# Substitutions in a helical minibinder against human C11orf68

A lone tryptophan is the only strand residue in a site otherwise built from helices and loops on the target, human UPF0696 protein C11orf68. The binder is a three-helix minibinder of 95 residues. All structures and effects described here are computed, and none rests on a binding measurement.

Target sequence: EDGFTAEHLAAEAMAADMDPWLVFDARTTPATELDAWLAKYPPSQVTRYGDPGSPNSEPVGWIAVYGQGYSPNSGDVQGLQAAWEALQTSGRPITPGTLRQLAITHHVLSGKWLMHLAPGFKLDHAWAGIARAVVEGQLQVAKVSPRAKEGGRQVICVYTDDFTDRLGVLEADSAIRAAGIKCLLTYKPDVYTYLGIYRANRWHLCPTLYESRFQLGGSARGSRVLDRANNVELT

Starting design: SPEEIEELKYLILRAEMLIYYLRRFVERLKQLGDPELVQWLKKMIEYLRKFIERLKEALERLGDEKEAKELEKEIERFEKQLERLEKEIEKLEAD

The starting design, which cannot be placed reliably on the target, serves as the first lead. Each candidate is made from the current lead and compared with it.

## Candidate 1: E16R

The E16R variant probably binds as poorly as the starting design. Reversing this charge in binder helix 1 leaves the placement uncertain, so there are no contacts to interpret. The substitution is not kept.

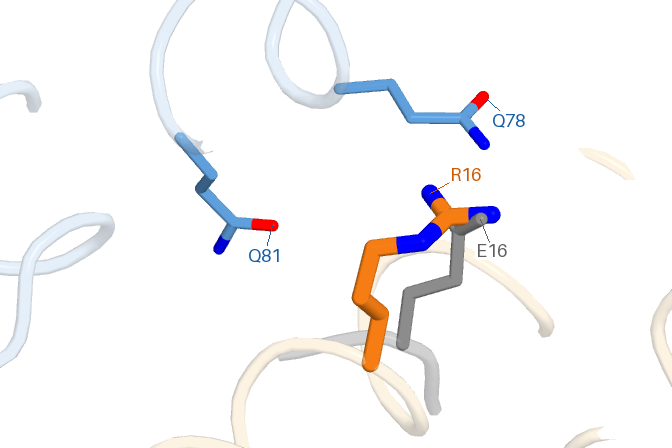
E16R with target Q78 and Q81, showing, as in all close-ups, the old side chain in gray, the new one in orange and target residues in blue. In every panel, a dashed line is a polar contact in that particular model; the text counts only contacts that most of the models share.

## Candidate 2: M17F and A94E

For M17F with A94E, the model expects binding to stay equally poor. An aromatic ring in helix 1 and an acid near the end of helix 3 still yield no dependable complex. The starting design remains the lead.

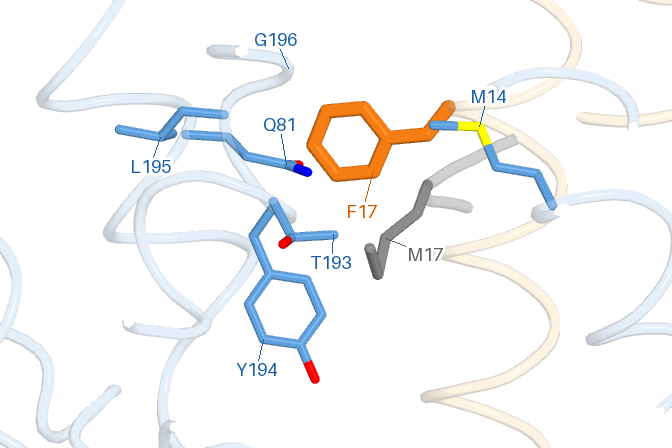
M17F with target M14, Q81 and T193 to G196.

## Candidate 3: E7R, E16R and L32Q

The variant carrying E7R, E16R and L32Q shows a large gain in predicted affinity. The binder now adopts a defined position, with its R16 resting against target Q78. Neither R7 in helix 1 nor Q32 in a binder loop makes a lasting contact.

E16R did not suffice alone, so one or both of the other substitutions appear necessary. Trading two glutamates for arginines may suit a site that includes the acidic target residues E7, E12, D17 and D19, but no single change can be credited. All three are carried forward.

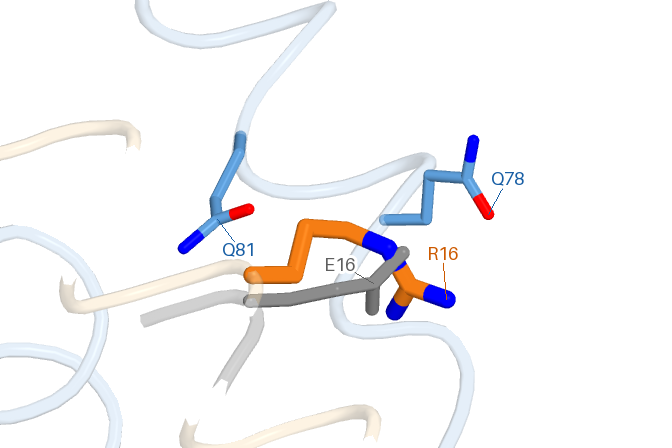
E16R with target Q78 and Q81.

## Candidate 4: E74L and A94E

Against the current lead, E74L with A94E likely ties on predicted binding. Neither helix 3 position engaged the target before; now L74 just grazes target Q78, and E94 stays free.

Elsewhere, binder E3 meets target P72, binder E6 hydrogen-bonds to the target S74 backbone, and binder R7 lies against target W21, while binder L37 leaves target F4. These shifts bring no net benefit, and the lead is unchanged.

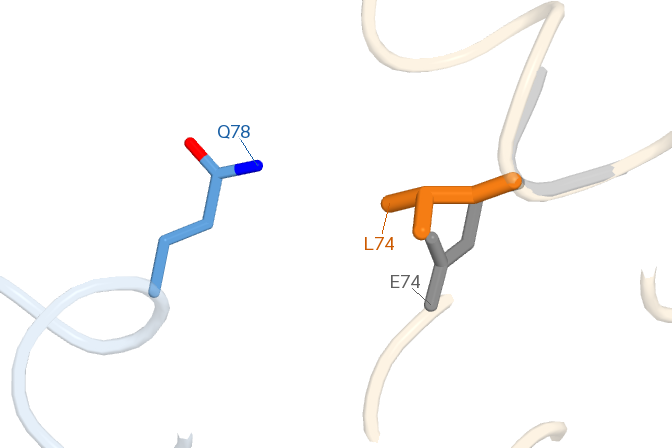
E74L with target Q78, the old binder superimposed on the new pose.

## Candidate 5: E74L and R77Y

The variant with E74L and R77Y is predicted to bind far more strongly. Neither helix 3 position holds a contact before or after, so direct interactions do not explain the gain.

The contact changes are in helix 1. Binder R7 hydrogen-bonds to the target D17 backbone, while binder Y10 bonds to target D17 and sits against target Y194. Binder R14, M17 and Y21 lose their packing with target D17, Y194 and G196, respectively. The comparison with candidate 4 suggests an indirect effect of R77Y, although that candidate also carried A94E. Both E74L and R77Y join the lead.

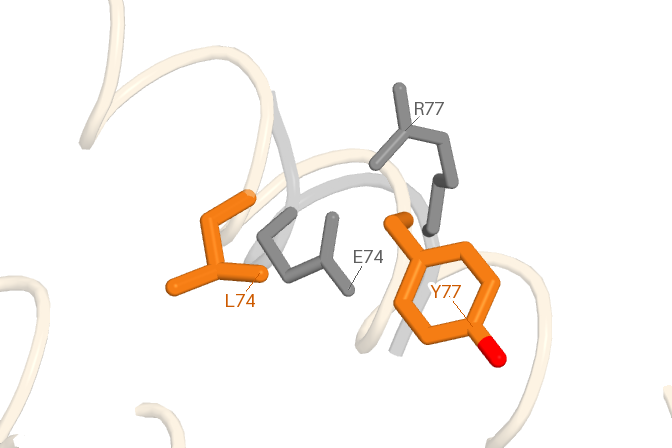
E74L and R77Y, the old binder superimposed on the new pose, with no target residue near enough to draw.

## Candidate 6: M17L, Y20E and K73E

For M17L, Y20E and K73E together, the model expects binding to hold. In helix 1, L17 keeps the methionine's contacts with target M14 and G196 and adds target L195, so this nonpolar patch seems to accept either side chain. Binder positions 20 (helix 1) and 73 (helix 3) have no stable partner before or after.

Binder R14 and R54 gain hydrogen bonds to the backbone of target T193 and M18, respectively, and binder M44 meets target A11. Despite these additions, the lead stands.

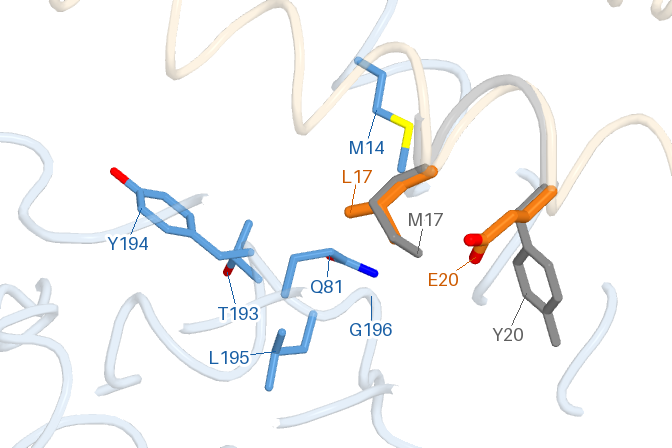
M17L and Y20E with target M14, Q81 and T193 to G196.

## Candidate 7: E6L, K73E and A94E

The variant combining E6L, K73E and A94E shows essentially no change in computed affinity. In helix 1, E6 hydrogen-bonded to both the backbone and side chain of target S74. A leucine side chain cannot do this, and only brushes target P72 and N73. Binder positions 73 and 94 remain free.

Binder R14 gains a bond to the target T193 backbone, while binder Y21 and R24 lose packing with target Y198 and E7. The S74 bonds appear dispensable in this setting. Nothing is carried forward.

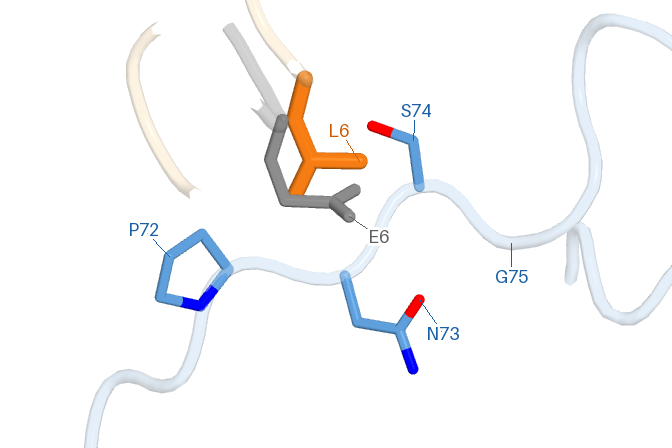
E6L with target P72, N73, S74 and G75.

## Candidate 8: Y20E, K73E and A94E

Against the current lead, the combination of Y20E, K73E and A94E likely ties on modelled binding. None of these positions steadily contacts the target in either form, which may be why the added negative charge is tolerated.

Binder M17 and L48 gain packing with target Y194 and M18, and binder E3 approaches the like-charged target D25. Binder R24, F25 and Y47 lose packing with target E7, F4 and M18. The lead is retained.

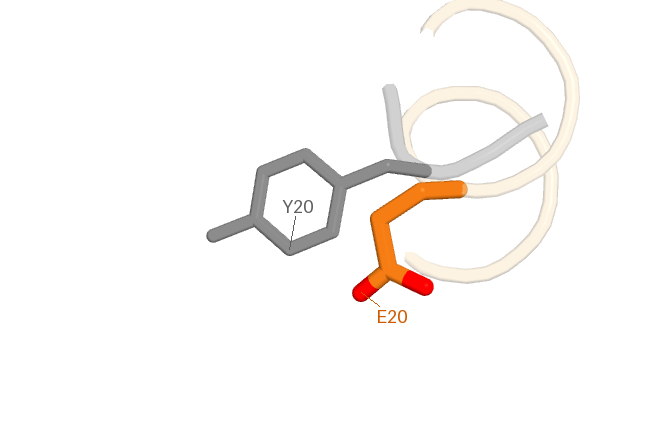
Y20E, with no target residue near enough to draw.

## Candidate 9: K73E

The K73E variant is expected to bind about as strongly as the current lead. Neither lysine nor glutamate engages the target here, and this single substitution suggests that the charge matters little. Binder R14 bonds to the target T193 backbone and binder M44 meets target A11, while binder Y21 leaves target Y198. K73E is set aside.

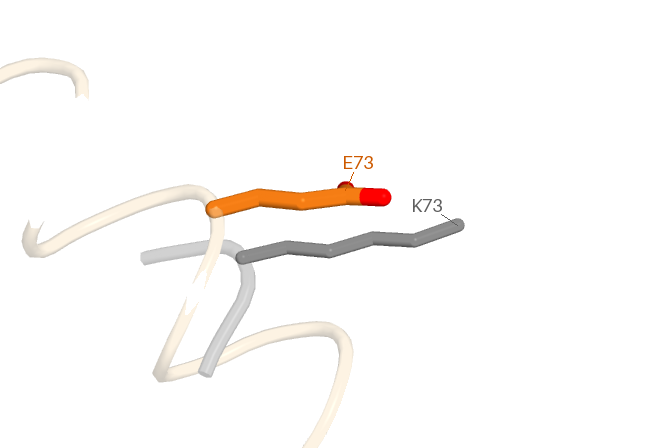
K73E, with no target residue within drawing range.

## Candidate 10: R7E, Q32K and L74E

For R7E, Q32K and L74E together, the model expects binding to fall. Binder R7 hydrogen-bonded to the target D17 backbone and lay against target W21, and the glutamate does neither. Binder positions 32 and 74 lack lasting contacts throughout. Binder M17 and L18 gain packing with target Y194 and M18, while binder R24 loses it with target E7.

Arginine can donate to a backbone carbonyl and lie along an aromatic ring, whereas glutamate may be repelled by the aspartate. R7E is thus a plausible cause, though it is not tested alone. The lead stays.

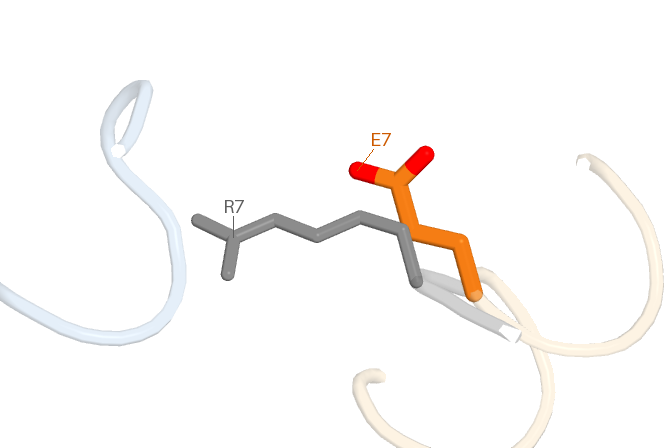
R7E, the old binder superimposed on the new pose, with no target residue near enough to draw.

## Candidate 11: M17L, E65P and K66E

The variant bearing M17L, E65P and K66E shows a slight gain in predicted affinity. Binder L17 again adds target L195 to its contacts with target M14 and G196. Binder L11 meets target M18 and binder R14 bonds to the target T193 backbone, while binder Y21 leaves target A10.

Binder positions 65 and 66 make no steady contact before or after. Proline and glutamate often suit a helix's first turn and may stabilize the start of helix 3. Since M17L was also part of a tie in candidate 6, it cannot take sole credit. All three enter the lead.

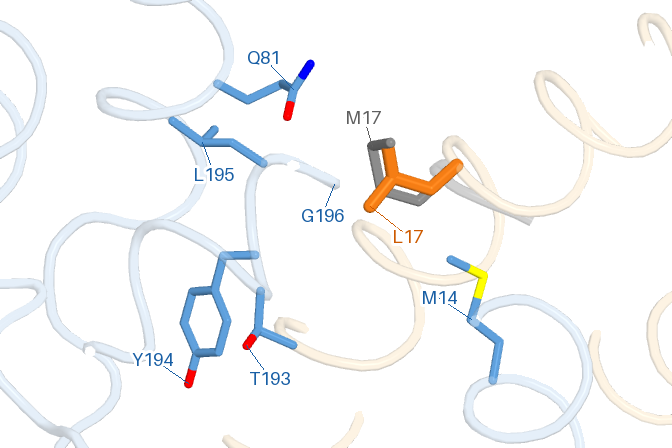
M17L with target M14, Q81 and T193 to G196.

## Candidate 12: K9M, Y20E and K73E

Against the current lead, the set of K9M, Y20E and K73E likely ties on computed binding. In helix 1, M9 reaches target Q78 where lysine had no stable partner, and binder positions 20 and 73 stay free. Binder E6 gains packing and a backbone hydrogen bond with target N73, and target M18 gains binder L18 but loses binder Y47. Methionine against a polar glutamine may offer little hydrophobic benefit. None of the three is kept.

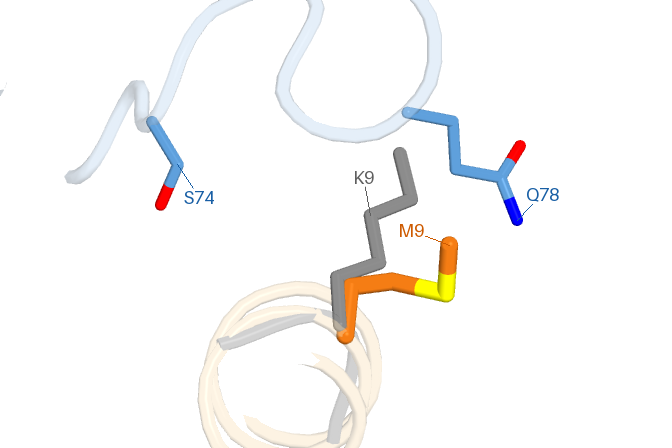
K9M with target S74 and Q78.

## Candidate 13: Y10K and L13Y

The variant with Y10K and L13Y is predicted to bind far less strongly, and can no longer be placed reliably. In helix 1 of the lead, Y10 hydrogen-bonds to target D17 and rests against both that residue and target Y194, while binder L13 fits among target V77, Q81 and Y194.

Lysine could pair with the aspartate but offers no ring for packing, and tyrosine may be too bulky for the leucine's space. Either substitution or both could be responsible, and both are discarded.

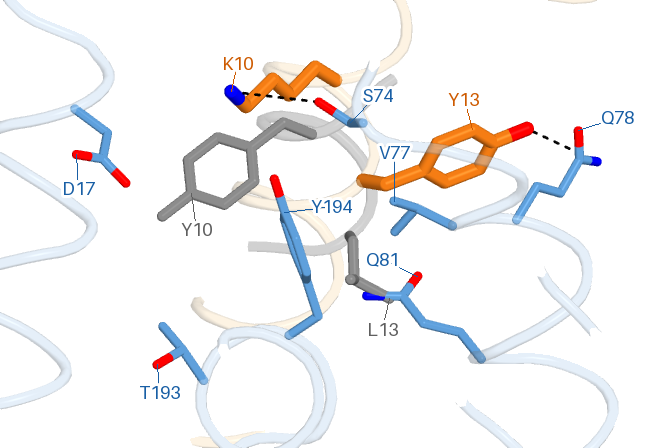
Y10K and L13Y with target D17, S74, V77, Q78, Q81, T193 and Y194.

## Candidate 14: Y20E and K73E

For Y20E with K73E, the model expects binding to hold. Both positions again lack lasting contacts, consistent with their earlier tolerance. The backbone of binder E6 gains a hydrogen bond to target S74 and binder Y21 regains target A10, while binder R14 loses its bond to the target T193 backbone. The lead is unchanged.

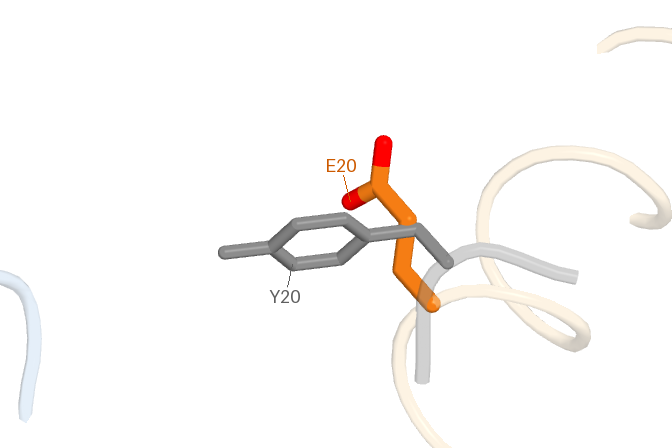
Y20E, with no target residue within drawing range.

## What the target asks of a binder

The best design overall is candidate 11, carrying E7R, E16R, M17L, L32Q, E65P, K66E, E74L and R77Y. Its predicted binding is far better than that of the start, although the interface is modelled with only moderate confidence.

Final design: SPEEIERLKYLILRARLLIYYLRRFVERLKQQGDPELVQWLKKMIEYLRKFIERLKEALERLGDPEEAKELEKLIEYFEKQLERLEKEIEKLEAD

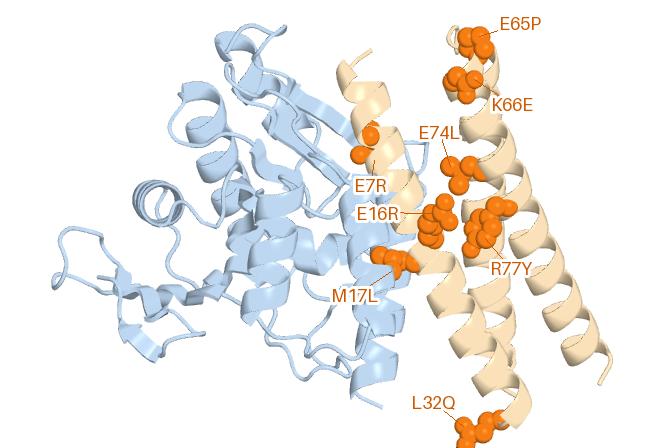
The final complex, with the target in pale blue, the binder in pale orange and side chains that differ from the start as orange spheres.

The predictions favor a helix 1 that surrounds target D17 with hydrogen-bond donors. Binder R7 reaches its backbone while lying against target W21, binder Y10 bonds to it while packing with target Y194, and binder R14 forms a salt bridge with it. They also favor aliphatic side chains nearby: leucine at binder position 13, beside target V77 and Y194, and leucine or methionine at position 17, beside target M14 and G196.

Other modelled contacts come from positions that were never varied. Nonpolar and aromatic binder residues L11, L18, Y21, F25, W40, M44 and Y47 cover the target's helical stretch from F4 to M18. Binder E3, R24 and K43 form salt bridges with target R27, E7 and E12, respectively.

The predictions argue against glutamate at binder position 7 and against pairing Y10K with L13Y, though both cautions rest on combined substitutions. They support keeping binder L74 and Y77 together, despite their lack of direct contacts. Glutamates at binder positions 20, 73 and 94 appear tolerated but bring no predicted advantage.